# Mutating a minibinder against a Streptomyces polyketide beta-ketoacyl synthase

The target was a polyketide beta-ketoacyl synthase from Streptomyces.

Target sequence: MTVGVVPDSPVRVGPLDHLLARTAVGVARVLAKRSPERICAILTRVRAGSRPATYAQAKRARDTVLTVSVRCCGKNACLPRSLAAVLLCRVRGVWPEWCAGVVAAPPFAGHAWIEAEGHMVDEFLDETTYKKLCRVPPAGGA

Starting binder sequence: GLSEEEKEELKREFKEVFEILEKKYGDTEETRDFLEEKEEKIKEYIDEGDKEKAARVLLEMVDFFEEKGFENPDELKKLFDLFWRFLIQQ

The two are predicted to dock like this:
Amino acid sequence: MTVGVVPDSPVRVGPLDHLLARTAVGVARVLAKRSPERICAILTRVRAGSRPATYAQAKRARDTVLTVSVRCCGKNACLPRSLAAVLLCRVRGVWPEWCAGVVAAPPFAGHAWIEAEGHMVDEFLDETTYKKLCRVPPAGGA
Amino acid sequence: GLSEEEKEELKREFKEVFEILEKKYGDTEETRDFLEEKEEKIKEYIDEGDKEKAARVLLEMVDFFEEKGFENPDELKKLFDLFWRFLIQQ
């Protein structure tokens, strides 16, 4: 479980980016029905050939997902939100670190998020509060 | 929440993982006792539907294995998959 989120500010999304983001959200929702272990295996294959994302690239992808998808703004949408952001990054040739784990503070929810350049993208709790249990980092740079 | 059938299936899957953990890491009484205690607690919390206490058990297991130098064993990833079905899925 996660808290509901909105983008820091609405991103301007061109028609192609809108289409790509909606497609990424659709694929992410199907992928989100799998277990974290299965998701990690699939993402490891999908990341092949990508470069590490910068923080700005990861944040823009995440903000784009939140702008185009009301469903990804919900408090229980952390899994499809994080997956859509990673997939959108992949279409753009880059890869952030996809993470899943547990928030080690009440209510102790399962959570999924992305990181880039060693930093979580727009997560509101302190980094020591997140216990990372599955990760799919950029290829070769991990 | 989970149906009674889903709870029983989940408990069976946890039992299988704990059997593997005990076989693989249960060479000391301390570790065997720890694993037995946590398995019993997980079963109880699944029956009660207590997601918060179940998540605490997972965190305790991760901390214990890190302290013992068993960092990120494959079996903890399987436990996380099972917990995920309980903690985040409908």

Every structure and binding outcome here was computed, not measured.

## 1. p.Phe80Met

Phe80, in binder helix 4, lay against the target's Pro36, Ala100, Gly101, Leu133 and Cys134. Variant p.Phe80Met behaved as a weaker binder in the prediction, so the starting design remained the running best.

The variant could not be placed reliably on the target. A flexible methionine probably covered this broad, nonpolar patch less well than a flat ring.

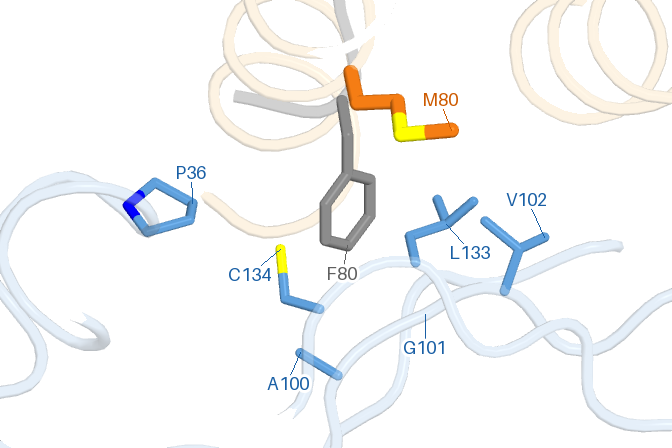
Binder mutation p.Phe80Met, with the old side chain gray, the new one orange, and target residues including Pro36, Ala100 and Leu133 blue. Dashes in these pictures mark polar contacts in a single prediction; the text goes by what most predictions agree on, which may be fewer bonds.

## 2. p.Asp63Phe

Asp63, in binder helix 3, formed a salt bridge with target Lys131. Following p.Asp63Phe, the design was predicted to bind far less tightly, and the mutation was dropped.

No dependable pose emerged. Phenylalanine cannot pair with a lysine's charge as aspartate does, and its bulk may have added to the cost.

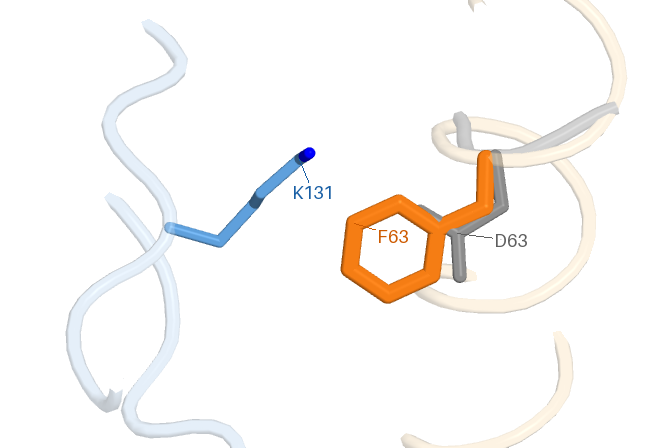
Variant p.Asp63Phe laid onto the earlier design's pose, beside target Lys131.

## 3. p.Trp84Met and p.Ile88Val

In binder helix 4, Trp84 touched target Pro36, Leu79, Gly110 and His111, while binder Ile88 rested on target Gly110. With p.Trp84Met and p.Ile88Val evaluated together, the result was a far looser predicted binder, and neither was kept.

The new contacts were uncertain. Both side chains shrank, plausibly leaving the interface underfilled, but this trial could not apportion the loss.

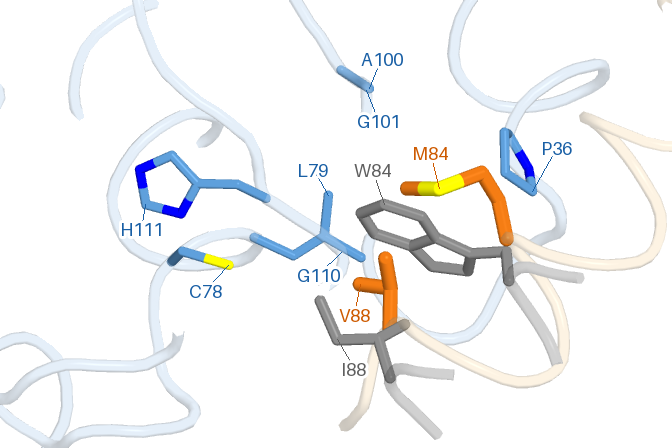
Mutations p.Trp84Met and p.Ile88Val near target Pro36, Leu79, Gly110 and His111.

## 4. p.Arg56Tyr

Arg56, in binder helix 3, leaned against target Phe108. Variant p.Arg56Tyr was modelled as roughly equivalent to the running best and was not adopted.

Tyrosine met the same target ring. This suggested that either long side chain supplied enough surface, and that the positive charge was dispensable.

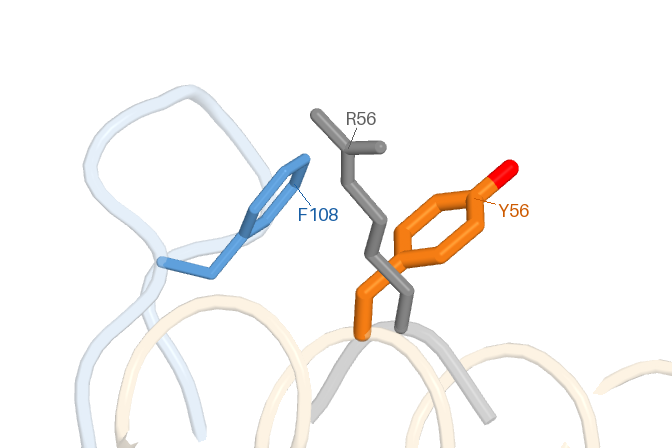
Mutation p.Arg56Tyr beside target Phe108.

## 5. p.Leu58Ala

Leu58, in binder helix 3, made a hydrophobic contact with target Leu133. Following p.Leu58Ala, the design was expected to bind less tightly, so leucine stayed.

The variant's placement was unclear. Trimming the side chain to a methyl group may have left a gap against the target or between the binder's own helices.

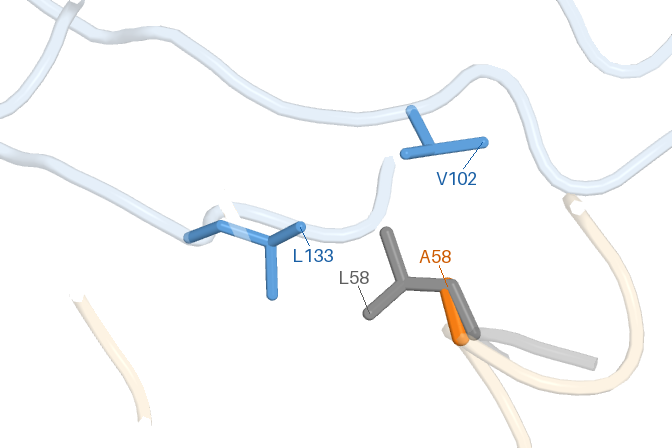
Mutation p.Leu58Ala near target Val102 and Leu133.

## 6. p.Phe80Ile

This trial returned to binder Phe80, whose ring covered the target patch around Pro36, Gly101 and Leu133. The mutation was p.Phe80Ile, and the result was a looser predicted binder that was set aside.

There was no trustworthy pose to inspect. Since methionine had also fallen short, hydrophobicity alone seemed insufficient, and the ring's size or flatness probably mattered.

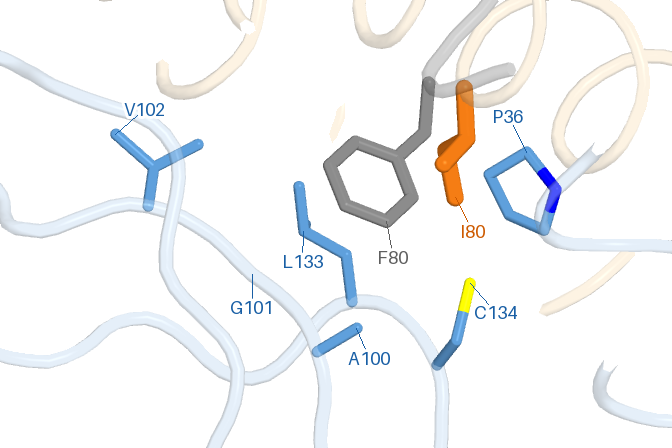
Mutation p.Phe80Ile among target Pro36, Ala100, Gly101 and Leu133.

## 7. p.Ile88Phe

Ile88, at the end of binder helix 4, sat against target Gly110. Variant p.Ile88Phe behaved much like the running best in the prediction, and isoleucine was retained.

The ring still met target Gly110, but binder Phe80, Asp81 and Trp84 lost their packing against target Cys134, Glu37 and Gly110, respectively. Those losses may have offset any benefit from the larger side chain.

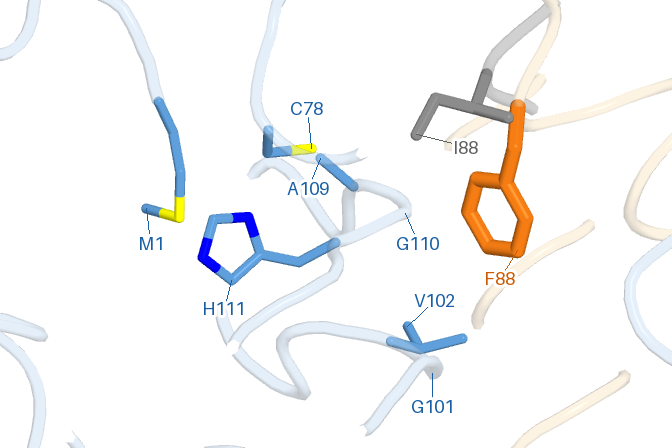
Mutation p.Ile88Phe near target Cys78, Gly110 and His111.

## 8. p.Trp84Asn

Binder Trp84 spanned target Pro36, Leu79, Gly110 and His111. Following p.Trp84Asn, computed binding was far weaker, so tryptophan stayed.

The modelling gave no reliable arrangement of the complex. A small polar amide presumably could not replace the indole's broad packing surface. Losing tryptophan might therefore have been enough to explain trial 3 as well.

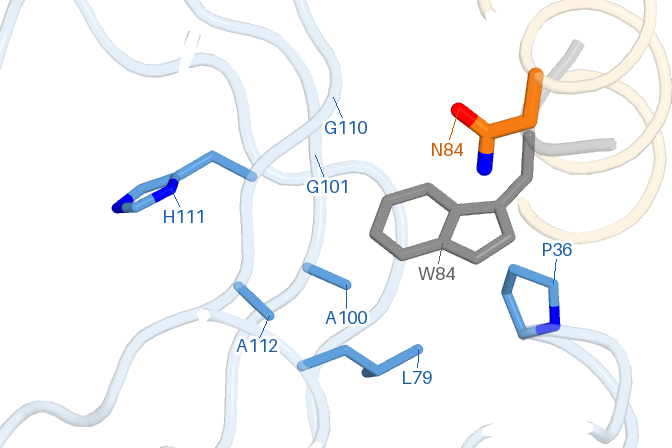
Mutation p.Trp84Asn among target Pro36, Leu79, Gly110 and His111.

## 9. p.Gln89Tyr

Gln89, in the binder's C-terminal tail, only grazed target Ala32 and Leu79. Evaluating p.Gln89Tyr gave a binder predicted to be about as tight as the running best, which stayed unchanged.

Tyrosine merely brushed target Lys33. Apparently neither side chain buried enough surface for the swap to matter.

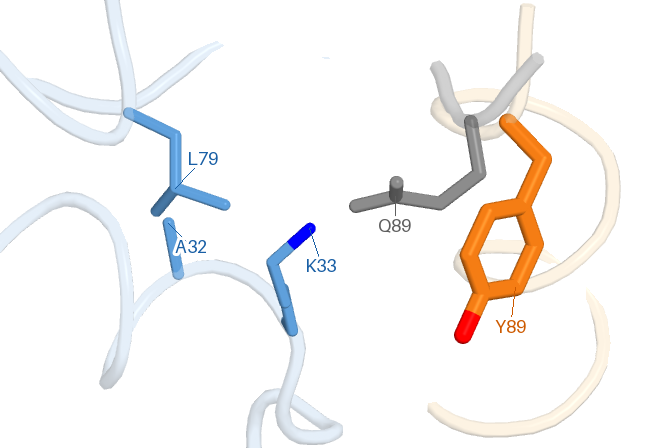
Mutation p.Gln89Tyr near target Ala32, Lys33 and Leu79.

## 10. p.Leu59Val

Leu59, in binder helix 3, nestled among target Val102, Ala104, Phe108 and Lys131. Variant p.Leu59Val behaved as a greatly improved binder in the prediction and became the running best.

Valine kept the nonpolar contacts but no longer reached target Lys131. Binder Leu58 gained packing against target Val102, and binder Leu76 against target Leu133, although binder Glu66 lost its salt bridge to target Lys131. The shorter side chain may have let the binder settle more snugly onto the target's strands.

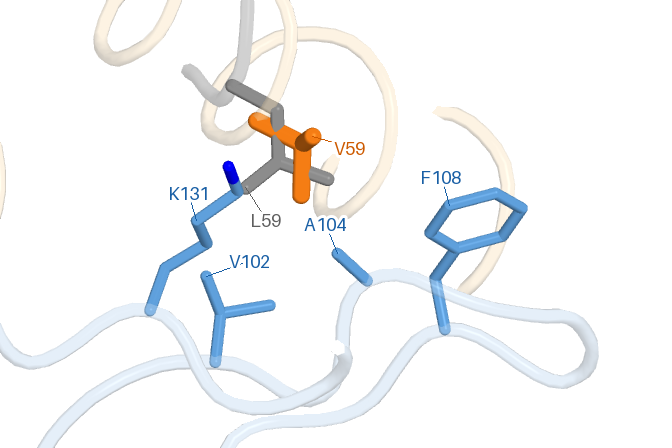
Mutation p.Leu59Val among target Val102, Ala104, Phe108 and Lys131.

## 11. p.Asp81Phe

Asp81, in binder helix 4, touched target Ser35 and Glu37, hydrogen bonding to the glutamate's backbone while lying near its negative charge. Following p.Asp81Phe, the design was predicted to bind more tightly, and Phe81 joined Val59 in the running best.

The ring lay against target Pro36, Glu37 and Cys134. Binder Asn72 gained a hydrogen bond to the backbone of target Lys132, and binder Lys77 met target Leu133 and Cys134. Binder Val59, Leu76 and Phe80 lost packing against target Phe108, Leu133 and Pro36, respectively. Added nonpolar contact and relief of charge repulsion probably outweighed the aspartate's hydrogen bond.

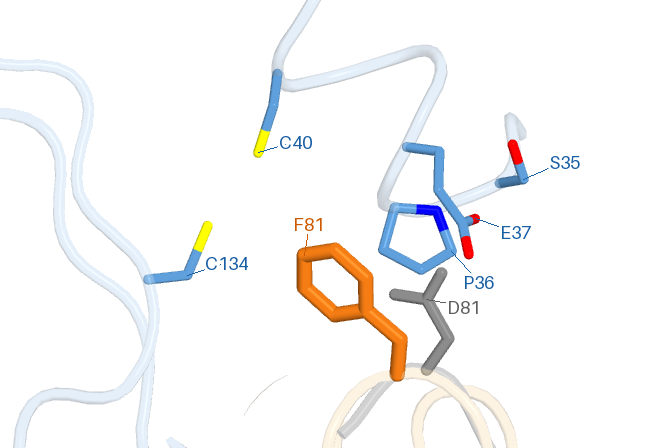
Mutation p.Asp81Phe near target Ser35, Pro36, Glu37 and Cys134.

## 12. p.Leu58Arg

In the running best, binder Leu58 made only glancing contact with target Val102. The mutation under evaluation was p.Leu58Arg, and it produced a far looser predicted binder that was discarded.

No pose could be assigned with confidence. Together with the alanine result, this suggested a need for a medium-sized nonpolar residue, with arginine perhaps forcing a charge into a sheltered space.

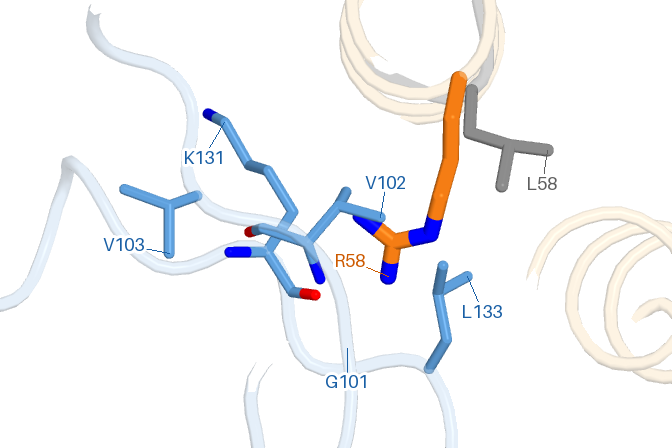
Variant p.Leu58Arg laid onto the earlier design's pose, near target Val102, Lys131 and Leu133.

## 13. p.Lys51Leu

Lys51, in binder helix 3, had no consistent contact with the target. Variant p.Lys51Leu was modelled as a severely compromised binder, so lysine stayed.

Leucine made no lasting contact either, leaving the loss unexplained by the interface. An effect on the binder's own fold or charge was possible.

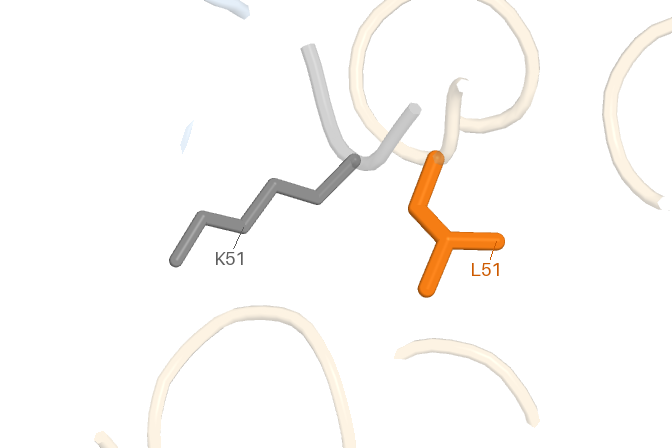
Mutation p.Lys51Leu, with no target residue close enough to draw.

## 14. p.Leu87Arg

Leu87, in binder helix 4, lightly touched target Val102 and Gly110. Following p.Leu87Arg, the design was expected to bind less tightly and was not carried forward.

Arginine reached target Ala109, while binder Phe80 and Phe81 picked up target Cys134 and Cys40, respectively. However, binder Ile88 lost its packing against target Leu79, Gly110 and His111. The long, charged side chain may have unseated the end of the helix.

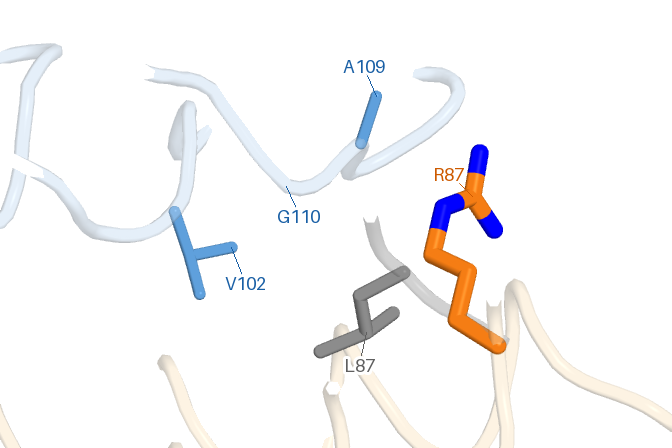
Mutation p.Leu87Arg near target Val102, Ala109 and Gly110.

## 15. p.Phe81Met

Binder Phe81 rested on target Pro36, Glu37 and Cys134. When p.Phe81Met was evaluated, the resulting binder was predicted to be far looser, and phenylalanine stayed.

Methionine touched the same residues. Binder Phe80 gained target Cys134, and binder Lys77 lost target Leu133. These small shifts hardly explained so large a drop, though a rigid ring may have fitted the surface better.

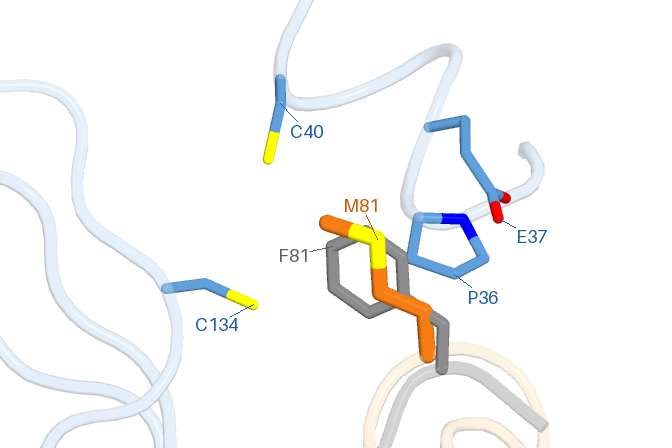
Mutation p.Phe81Met beside target Pro36, Glu37, Cys40 and Cys134.

## 16. p.Phe81Ser

Serine next replaced the binder's Phe81 ring over target Pro36, Glu37 and Cys134. Variant p.Phe81Ser behaved as a much weaker binder in the prediction and was rejected.

Serine hydrogen bonded to the backbone of target Glu37, as aspartate had. Binder Phe80 and Trp84 gained some packing, but binder Val62, Asn72 and Lys77 lost contacts along the target strand from Lys131 to Leu133. Since neutral serine and methionine both fared poorly, phenylalanine's advantage probably went beyond removing a negative charge.

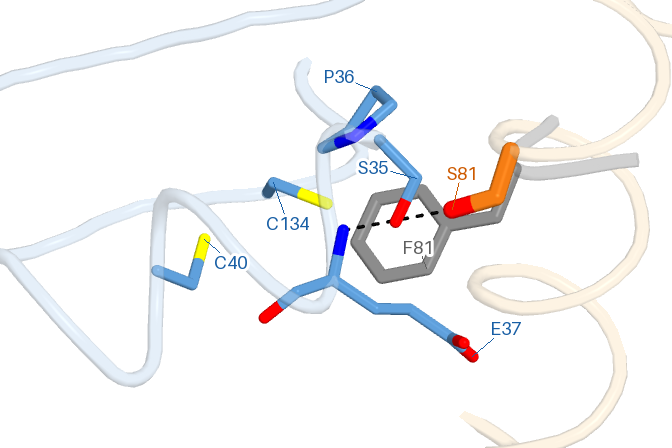
Mutation p.Phe81Ser near target Ser35, Pro36, Glu37 and Cys134.

## 17. p.Gln90Lys

Gln90, the binder's C-terminal residue, just skimmed target Asn76. Following p.Gln90Lys, the design was predicted to bind about as tightly as the running best, so glutamine remained.

Lysine made only faint contact with target Asn76 and Ala109. It formed no salt bridge, which may be why the added charge made little difference.

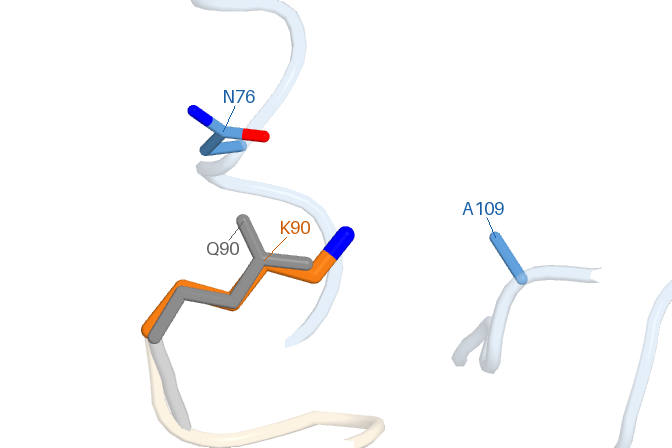
Mutation p.Gln90Lys near target Asn76 and Ala109.

## 18. p.Leu87Phe and p.Ile88Phe

Binder Leu87 grazed target Val102 and Gly110, while binder Ile88 sat against target Leu79, Gly110 and His111. Evaluated together, p.Leu87Phe and p.Ile88Phe gave a tighter predicted binder, which became the running best.

Binder Phe87 packed properly where leucine had only brushed, and binder Phe88 kept isoleucine's partners while adding target Cys78. The rings probably covered the surface around target Gly110 more fully, since glycine leaves its backbone accessible. Neither mutation could take sole credit, as p.Ile88Phe had been neutral alone but in an earlier background.

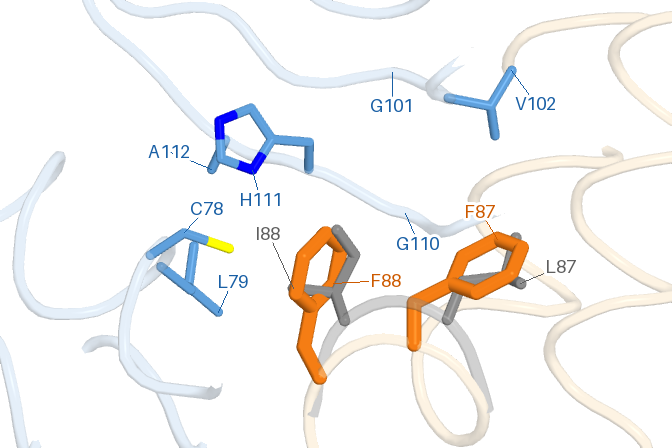
Mutations p.Leu87Phe and p.Ile88Phe among target Cys78, Leu79, Val102, Gly110 and His111.

## 19. p.Val17Ile

Val17, in binder helix 1, made no persistent contact with the target. Variant p.Val17Ile was modelled as a compromised binder, so valine stayed.

Isoleucine also stayed clear of the target, and the contacts offered no explanation. Its extra carbon might have disturbed the binder's internal packing.

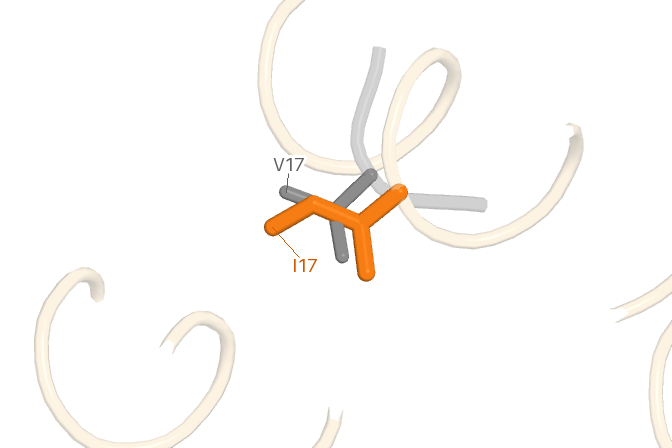
Mutation p.Val17Ile, with no target residue near enough to show.

## The overall best design

The best design came from trial 18 and carried p.Leu59Val, p.Asp81Phe, p.Leu87Phe and p.Ile88Phe. It was predicted to bind far better than the starting design, with a confidently modelled interface.

Final binder sequence: GLSEEEKEELKREFKEVFEILEKKYGDTEETRDFLEEKEEKIKEYIDEGDKEKAARVLVEMVDFFEEKGFENPDELKKLFFLFWRFFFQQ

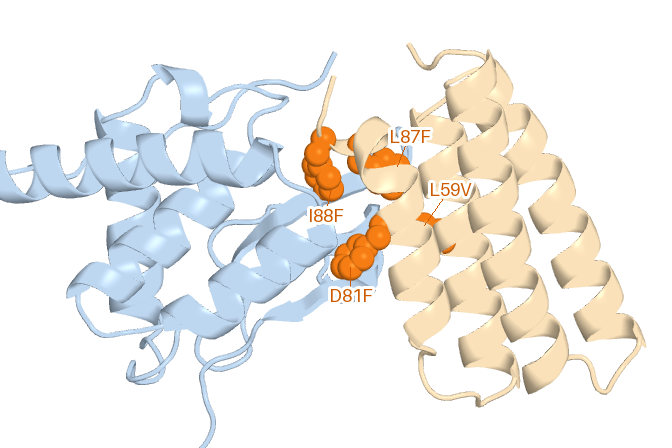
The whole final complex, with the target pale blue, the binder pale orange, and side chains that differ from the start as orange spheres.

## What this target wanted from a binder

The predictions favored an aromatic face on binder helix 4. Phe80 covered the target strands at Ala100 to Val102 and Leu133, and Phe81 met target Pro36, Glu37 and Cys134. Binder Trp84 lay among target Pro36, Ile39, Leu79, Trp98 and Ala100, while the binder's Phe87 and Phe88 together extended this face around target Gly110.

On binder helix 3, they favored moderate size: leucine at 58 and a compact valine at 59, the latter against target Val102, Ala104 and Phe108. They also favored keeping binder Asp63 paired with target Lys131. Binder positions 56, 89 and 90 tolerated the substitutions tried, without predicted gain.

The predictions argued against nonaromatic replacements at binder positions 80, 81 and 84, alanine at 58, arginine at 58 or 87, and a bulky nonpolar residue at 63. They also favored retaining binder Lys51 and Val17, even though neither steadily touched the target.